Engineer: The target is an alpha-L-rhamnosidase C-terminal domain-containing protein from Streptomyces.

Target sequence: MHRTVAGLAAAGPGWRRLRIAPVPGGDLTWAKAAHETPYGRAEAGWRIEGGTLVVEALIPPNTRAEVQLPDGSDPLEIGSGRHTFRCPYTAPAWPPTAIRHP

Starting binder: SNYVIEINFRGEEYRFVFSEREMKRVERYARKLRRLLERLGYPRHAPGLGLIIAEALVSGASYKTVAAKLKKMGLEITEKELREALQ

Folding the sequences together gives this model.
């Protein structure tokens, strides 16, 4: 479970493989994370721009990442370098009344 | 190596720096807290609030202190509920 909201995590030993799985929503308008891996700096972040989710990633040299966008699409595999993804973003429906459930 | 996480929650920017060990604890707390908030009917707050509170717990805040913080944010979650969900 990689629930740091920005979604940056290792997907294998030594960060040779990474996972980018943004968790947008709630009261967040953007999130980003960075980690110094053995292969160099990795970054992942997202922001909401007028109904569009923009996801950016920096993947270290000699590594690969799996990107799971929150739109239900199949995972994408990407190589090193900077990458940008866009998908529609609709805020989850808010319950009609926030009912506290014991 | 450290992890740096930055968020904008309710118009306020937060910046966290965690060691790898701290990050594992934060992830565990954040996941459990997010699920608790969603079960109690606060899904709007779960992604960012869970991280903020998880960082507080990793930094040594008591469940009593966290419950007080949540109450100031308009969330009626008791120390007992936090303990039961996060143990």
């Amino acid at each position: 479970m990689h629930r740091t909201v920005a979604g940056l995590a290792a997907a294998g030993p030594g960060w040779r493989r990474l996972r980018i799985a943004p968790v947008p929503g709630g009261d967040l308008t953007w999130a980003k994370a960075a980690h110094e891996t053995p292969y160099g700096r990795a970054e992942a972040g997202w922001r909401i721009e007028g109904g569009t989710l923009v996801v950016e990633a920096l993947i270290p040299p000699n590594t690969r990442a799996e990107v799971q966008l929150p739109d239900g699409s199949d995972p994408l595999e990407i190589g090193s370098g900077r990458h940008t993804f866009r998908c529609p973003y609709t805020a989850p429906a808010w319950p009609p009344t926030a009912i506290r459930h014991p | 190596s450290n992890y740096v996480i930055e968020i904008n929650f309710r118009g306020e920017e937060y910046r966290f720096v965690f060691s790898e060990r701290e990050m594992k604890r934060v992830e565990r707390y954040a996941r459990k807290l997010r699920r608790l908030l969603e079960r109690l009917g606060y899904p709007r707050h779960a992604p960012g609030l869970g991280l903020i509170i998880a960082e507080a717990l990793v930094s040594g805040a008591s469940y009593k202190t966290v419950a007080a913080k949540l109450k100031k944010m308009g969330l009626e979650i008791t120390e007992k509920e936090l303990r039961e969900a996060l143990q």

Analyst: All structures and binding outcomes here are computed predictions, not measurements.

Engineer: The first mutant is L40V with H45N. Binder Leu40 makes a backbone hydrogen bond with target His101, and binder His45 hydrogen-bonds to target Asp27. Will the pair engage the target more strongly?

Analyst: Yes, more strongly, the predictions say, and this becomes the reference. Both bonds survive, Val40 also packs against target Arg100, and binder Asn2 gains backbone pairing with target Glu36. The added contacts may help, but neither substitution can take sole credit.

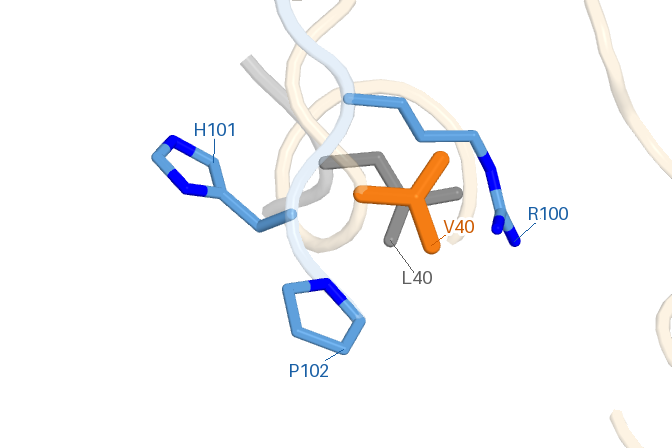
L40V near target Arg100 and His101, with the old side chain gray, the new one orange and target residues blue. Only one of the repeated predictions is pictured each time, with dashes for its possible hydrogen bonds; the text goes by what most predictions agree on, which may be fewer bonds.

Engineer: Binder Asn2 contacts target His35 and Glu36, while binder Val4 pairs backbones with target Ala34. Would N2H with V4Y compromise the hold?

Analyst: Unlikely; the predicted hold stays about the same, so the reference stands. His2 loses the Glu36 pairing, while Tyr4 keeps its backbone bond and adds packing on target Ala34. Strand pairing uses main-chain atoms, which may explain the tolerance.

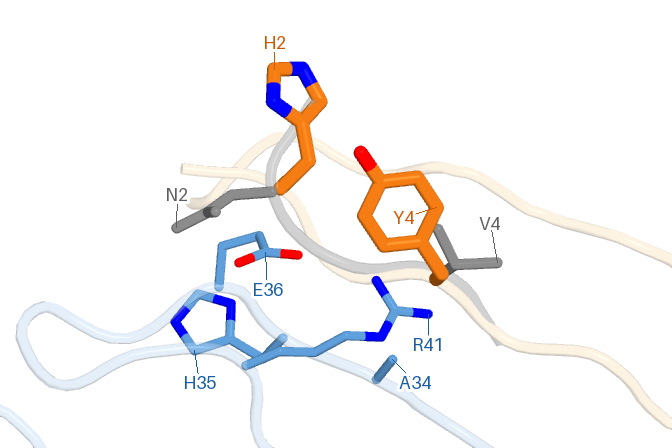
N2H and V4Y beside target Ala34, His35 and Glu36.

Engineer: Binder Pro43 rests on target Trp94, and binder Glu76 has a backbone hydrogen bond to target Arg100. Does P43E with E76R improve binding?

Analyst: No, predicted binding is about level, and neither is kept. Both new residues lack steady target contact, suggesting that the old contacts contribute little.

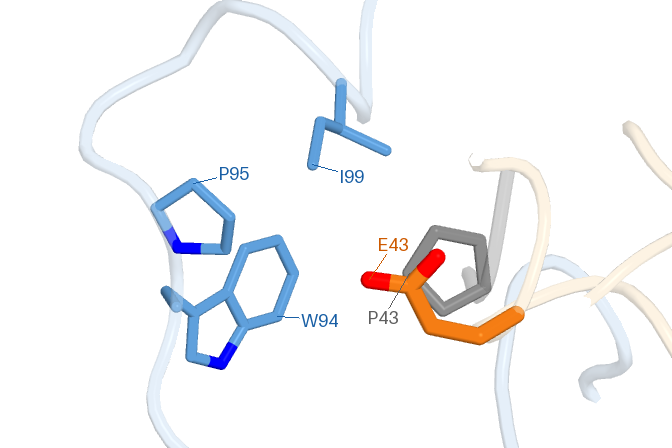
P43E near target Trp94 and Pro95.

Engineer: Binder Arg10 makes a salt bridge and backbone pairing with target Asp27; binder Glu13 lies against target Trp30. Will R10P with E13D strengthen engagement?

Analyst: No, it is predicted to be far weaker. The binder shifts, Pro10 keeps only packing on Asp27, and the shorter Asp13 hardly reaches Trp30. Proline has neither a positive charge nor a backbone NH, a plausible cause, though Asp13 may contribute.

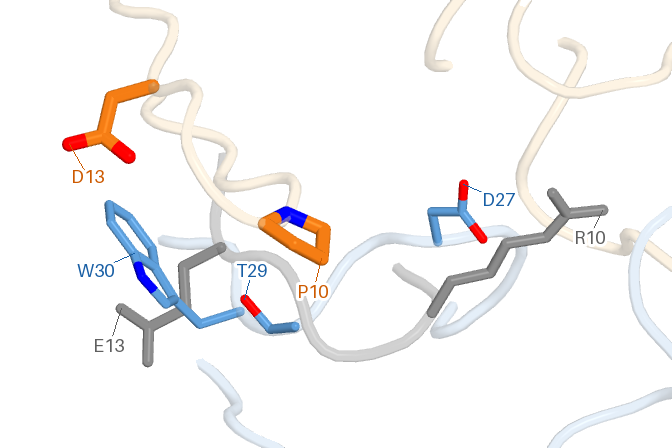
R10P and E13D by target Asp27 and Trp30, with the old binder laid onto the new pose.

Engineer: Binder Phe9 packs against target Asp27 and Leu28. Would F9L loosen the hold?

Analyst: Yes, the modelled hold weakens, so Phe9 stays. Leu9 touches the same residues, but the binder shifts, losing contacts with target Thr4, Glu36 and Arg100 while gaining others at Trp94 and Pro96. The local contacts don't explain the decline.

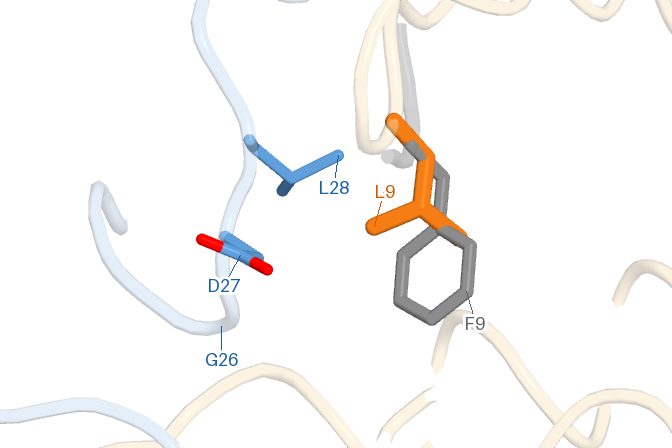
F9L beside target Gly26, Asp27 and Leu28.

Engineer: Binder Ile7 sits against target Leu28 and Ala31, and binder Pro43 against target Trp94. Does I7A with P43H bind better?

Analyst: No, predicted binding is far worse. Ala7 no longer reaches Leu28, His43 touches target Pro96, and the shifted binder loses its salt bridge to target Asp27. Since an earlier mutant tolerates losing Pro43, the missing hydrophobic bulk at position 7 is the likelier cause.

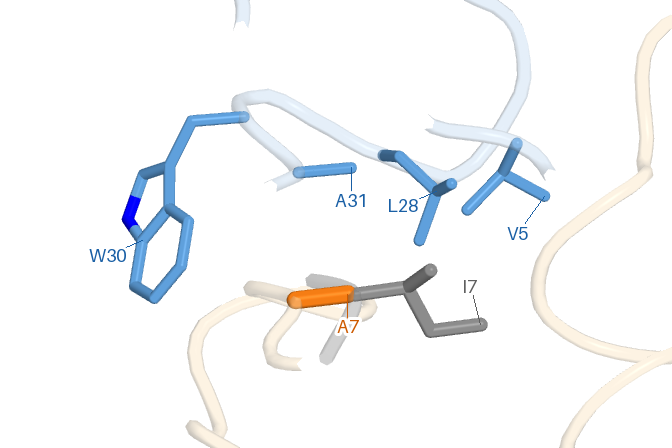
I7A near target Leu28 and Ala31.

Engineer: Binder Glu6 packs on target Trp30 and forms a salt bridge with target Lys32; binder Glu20 grazes target His35. Will E6I with E20M engage more strongly?

Analyst: No, less strongly in the prediction. Ile6 preserves the packing and backbone pairing, and Met20 settles against His35, but the salt bridge is gone. That charge pair may be worth more than the added nonpolar contact.

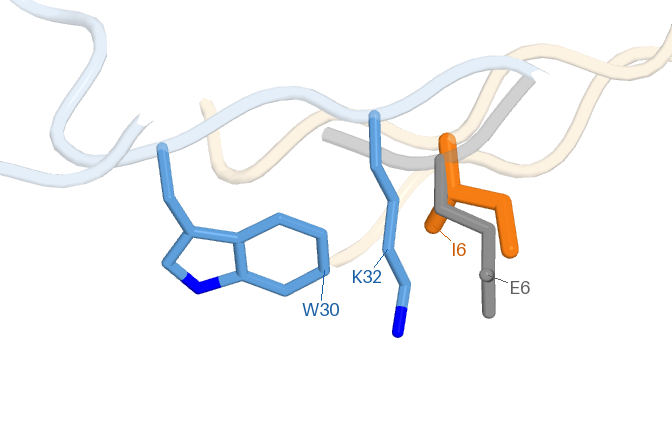
E6I beside target Trp30 and Lys32.

Engineer: Binder Arg39 only brushes target His101, while binder Val40 bonds to its backbone and packs on target Arg100. Would R39K with V40F compromise the hold?

Analyst: Yes, a weaker hold is expected. Lys39 remains marginal, while Phe40 packs on His101 but loses both of valine's interactions as the binder shifts. The ring may be too bulky where leucine and valine both allow the backbone bond.

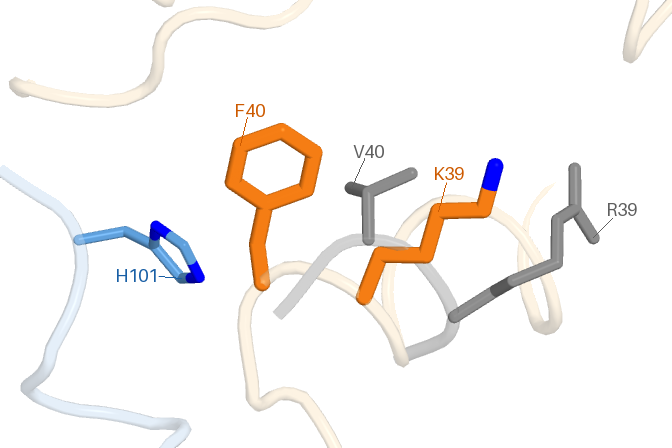
V40F and R39K near target His101, with the old binder laid onto the new pose.

Engineer: Does I7L with R10E improve binding? Binder Ile7 packs on target Leu28 and Ala31, and binder Arg10 pairs with target Asp27.

Analyst: No, computed binding falls sharply. Leu7 keeps its packing partners, but Glu10 puts a negative charge beside Asp27, despite gaining a hydrogen bond to target Trp94. The binder shifts, and its Asn8 loses backbone pairing with target Thr29. Repulsion is a likely contributor, though leucine's different branching could matter too.

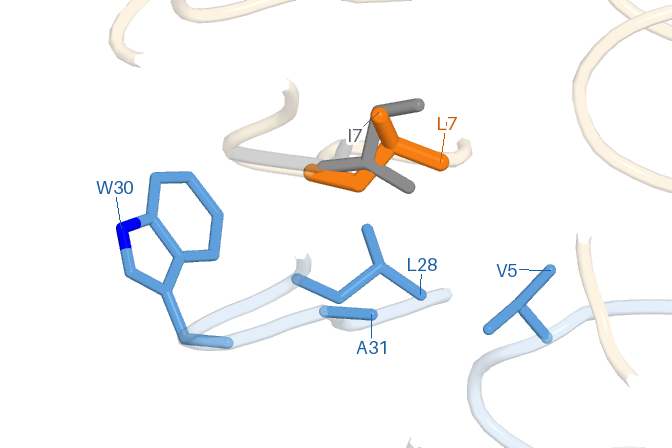
I7L near target Leu28 and Ala31.

Engineer: Binder Glu13 rests on target Trp30, and binder Ile77 has only glancing contact with target Arg100. Will E13R with I77D strengthen engagement?

Analyst: No, the prediction is much weaker. Arg13 still packs on Trp30, Asp77 has no steady target contact, and the shifted binder loses packing on target Thr4 and Arg100. Replacing isoleucine with a charge might disturb the binder's fold, but the contacts don't settle the cause.

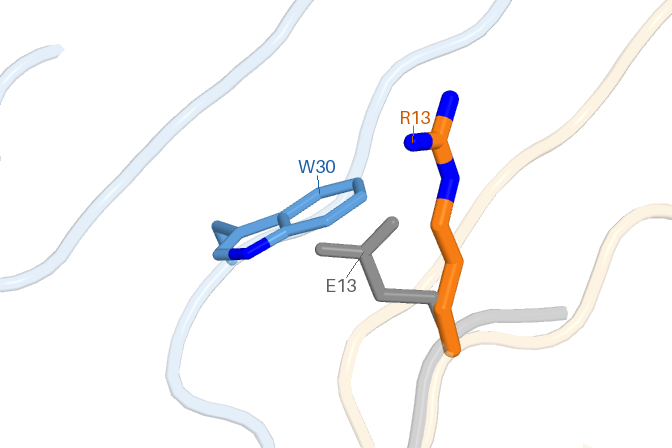
E13R beside target Trp30.

Engineer: Binder Glu76 has that backbone hydrogen bond to target Arg100. Would E76Q alone weaken the hold?

Analyst: Unlikely; the modelled hold is essentially unchanged, and Glu76 stays. Gln76 keeps the bond, so the negative charge appears dispensable.

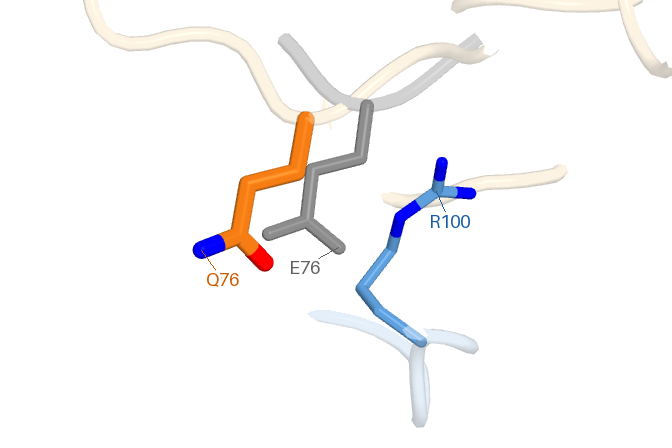
E76Q near target Arg100.

Engineer: Binder Glu13 packs on target Trp30, and binder Tyr42 on target Arg100. Does E13V with Y42E bind better?

Analyst: No, predicted binding stays about the same, and the reference stands. Val13 still packs on Trp30, so that contact seems not to need a charge. Glu42 loses steady contact, perhaps offset by new contacts from binder Arg44 and Asn45 to target Pro92 and Gly26, respectively.

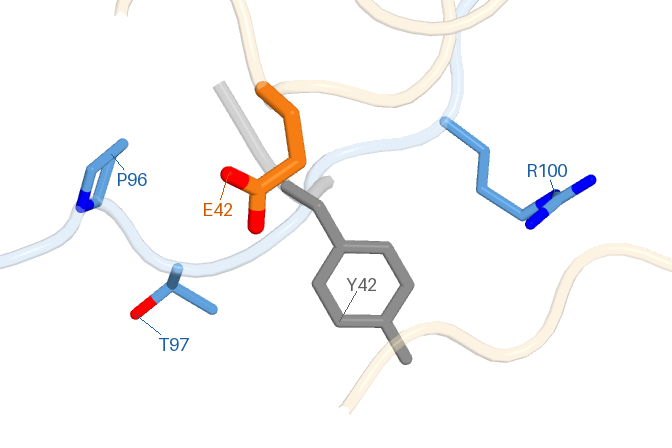
Y42E near target Pro96, Thr97 and Arg100.

Engineer: Binder Gly48 scarcely meets target Leu28, and binder Glu55 has no steady target contact. Will G48A with E55M engage more strongly?

Analyst: Yes, more strongly as modelled, making this the new reference. Ala48 packs on target Gly25, and Met55 lightly touches target Val5. The binder shifts, with its Tyr42 moving from target Arg100 to Pro96. Alanine favors a helix more than glycine does, and its methyl can approach a target glycine closely. Either effect could help, as could Met55.

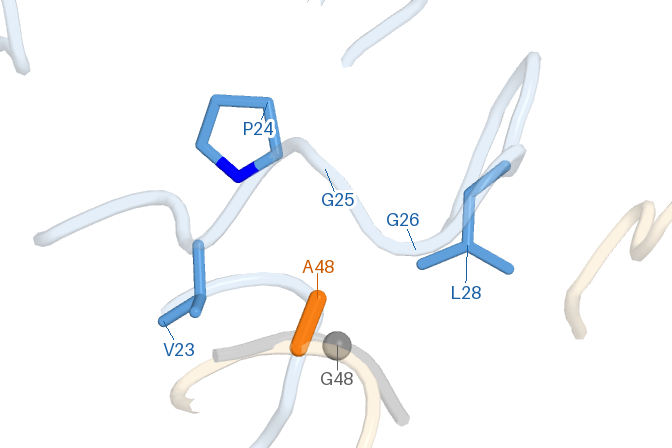
G48A near target Gly25, Gly26 and Leu28, with the old binder laid onto the new pose.

Engineer: Binder Phe9 now touches target Gly26 as well as Asp27 and Leu28. Would F9I compromise the hold?

Analyst: Unlikely; the predicted hold is about the same, so Phe9 remains. Ile9 keeps Asp27 and Leu28 but loses Gly26, while binder Met73 gains a backbone hydrogen bond to target Trp94. The ring seems unnecessary in this pose.

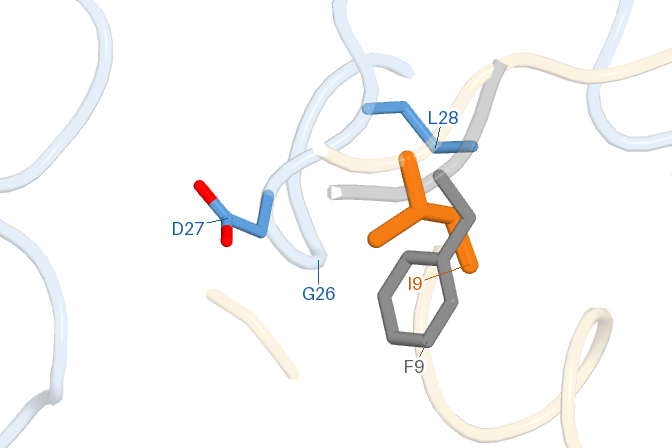
F9I beside target Gly26, Asp27 and Leu28.

Engineer: Binder Tyr3 packs on target His2, Trp15 and His35, and hydrogen-bonds to His2. Binder Ile7 meets target Leu28 and Ala31. Does Y3S with I7W improve binding?

Analyst: No, it is predicted to bind far worse. Ser3 trades all those contacts for a hydrogen bond to His35. Trp7 keeps its partners, but binder Arg10 loses backbone pairing and packing with target Asp27. Lost aromatic packing, crowding by tryptophan, or both could be responsible.

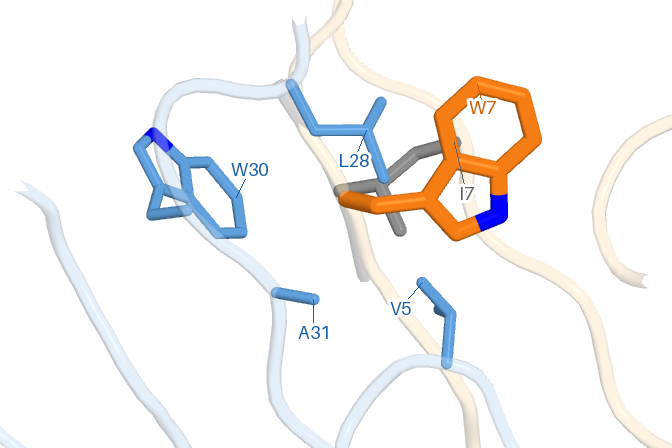
I7W near target Leu28 and Ala31.

Engineer: Binder Ile5 packs against target Thr4. Will I5Y strengthen engagement?

Analyst: No, computed engagement is far weaker. Tyr5 touches target Ala33 as well as Thr4, while binder Leu51 exchanges target Val23 for Thr4. This single substitution suggests that a large, polar-tipped ring fits poorly here, despite touching more.

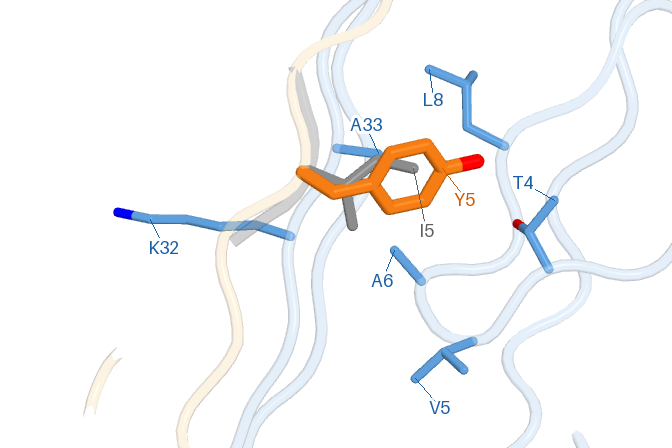
I5Y near target Thr4, Val5 and Ala33.

Engineer: Binder Tyr42 lies on target Pro96 and Ala98. Binder Asn45 hydrogen-bonds to the backbones of target Gly26 and Ala93, and packs on Gly26, Pro92 and Trp94. Would Y42M with N45E loosen the hold?

Analyst: Unlikely; little change is predicted, and neither is adopted. Met42 retains Pro96. Glu45 loses the Ala93 bond but keeps the one to Gly26 and packs on target Pro92, Trp94 and Pro96, apparently an adequate replacement.

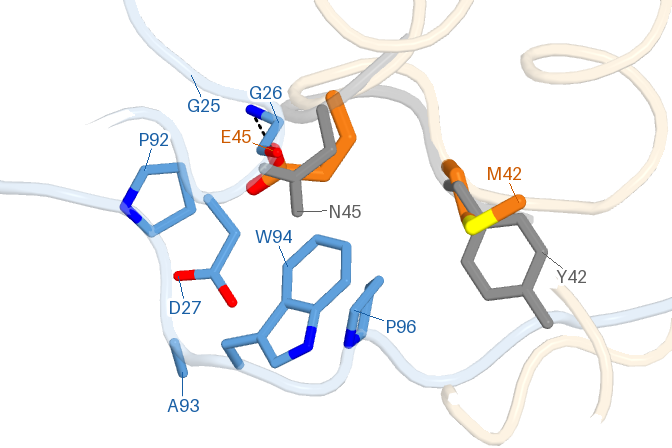
N45E and Y42M near target Gly26, Pro92, Trp94 and Pro96.

Engineer: With Ala48 and Met55 in place, binder Phe9 contacts target Gly26, Asp27 and Leu28. Does F9L bind better here?

Analyst: Yes, predicted binding goes up, and this becomes the reference. Leu9 keeps Asp27 and Leu28, binder Glu27 gains a hydrogen bond to target His2, and binder Met73 gains one to target Trp94. The same substitution is unfavorable in the earlier reference, so its value apparently depends on the surrounding pose. Similar local contacts leave its advantage over isoleucine unexplained.

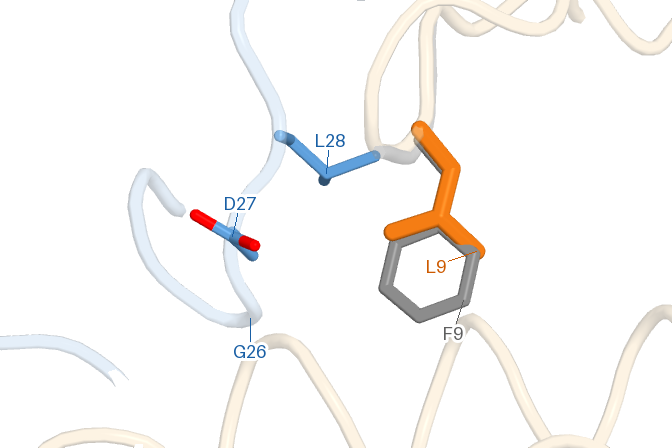
F9L beside target Gly26, Asp27 and Leu28.

Engineer: Binder Tyr42 packs on target Pro96 and Ala98. Will Y42R engage more strongly?

Analyst: No, less strongly by prediction, so Tyr42 stays. Arg42 moves to target Pro95, binder Gly41 loses backbone pairing with target Ile99, and some contacts with target His2 disappear. Earlier mutants tolerate methionine or glutamate here, so arginine may specifically unsettle this loop.

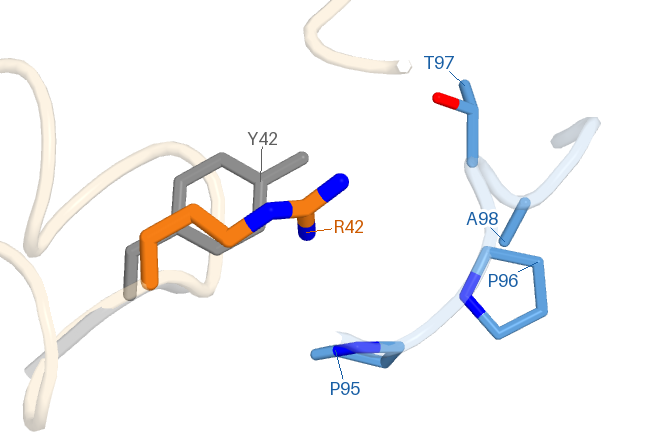
Y42R near target Pro95, Pro96 and Ala98.

Engineer: Which design is best overall?

Analyst: The one carrying F9L, L40V, H45N, G48A and E55M. It is predicted to bind far better than the start, with a confidently modelled interface.

Final binder: SNYVIEINLRGEEYRFVFSEREMKRVERYARKLRRLLERVGYPRNAPALGLIIAMALVSGASYKTVAAKLKKMGLEITEKELREALQ

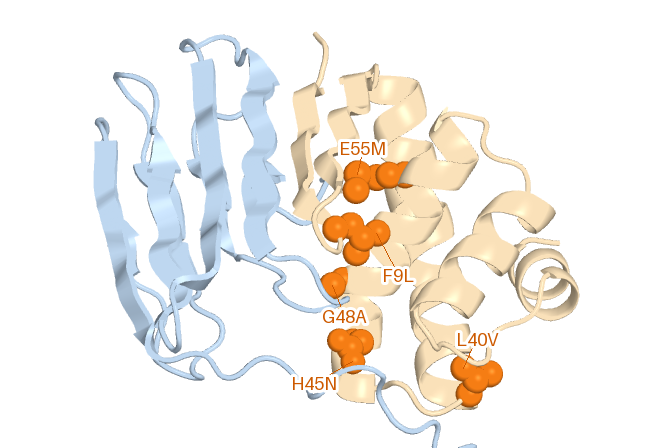
The final complex, with the target pale blue, the binder pale orange and side chains that differ from the start as orange spheres.

Engineer: What does this target want from a binder?

Analyst: The predictions favor a binder strand paired along target Thr29 to Ala34. On that strand and the adjoining loop, they favor aromatic Tyr3, compact hydrophobic Ile5 and Ile7, Glu6 opposite target Lys32, and Arg10 opposite target Asp27. Apart from Ile5, that evidence comes from paired substitutions.

In the final pose, they favor leucine at binder position 9, small Ala48 against target Gly25, and Tyr42 against target Pro96, with Val40, Asn45 and Met55 retained from successful pairs. Binder positions 2, 4, 43 and 76 look more permissive.

The predictions argue against tyrosine at binder position 5 and arginine at 42. Less certainly, they disfavor stripping the ring from 3, resizing 7, proline or an acid at 10, a bulky ring at 40, and combining Arg13 with Asp77.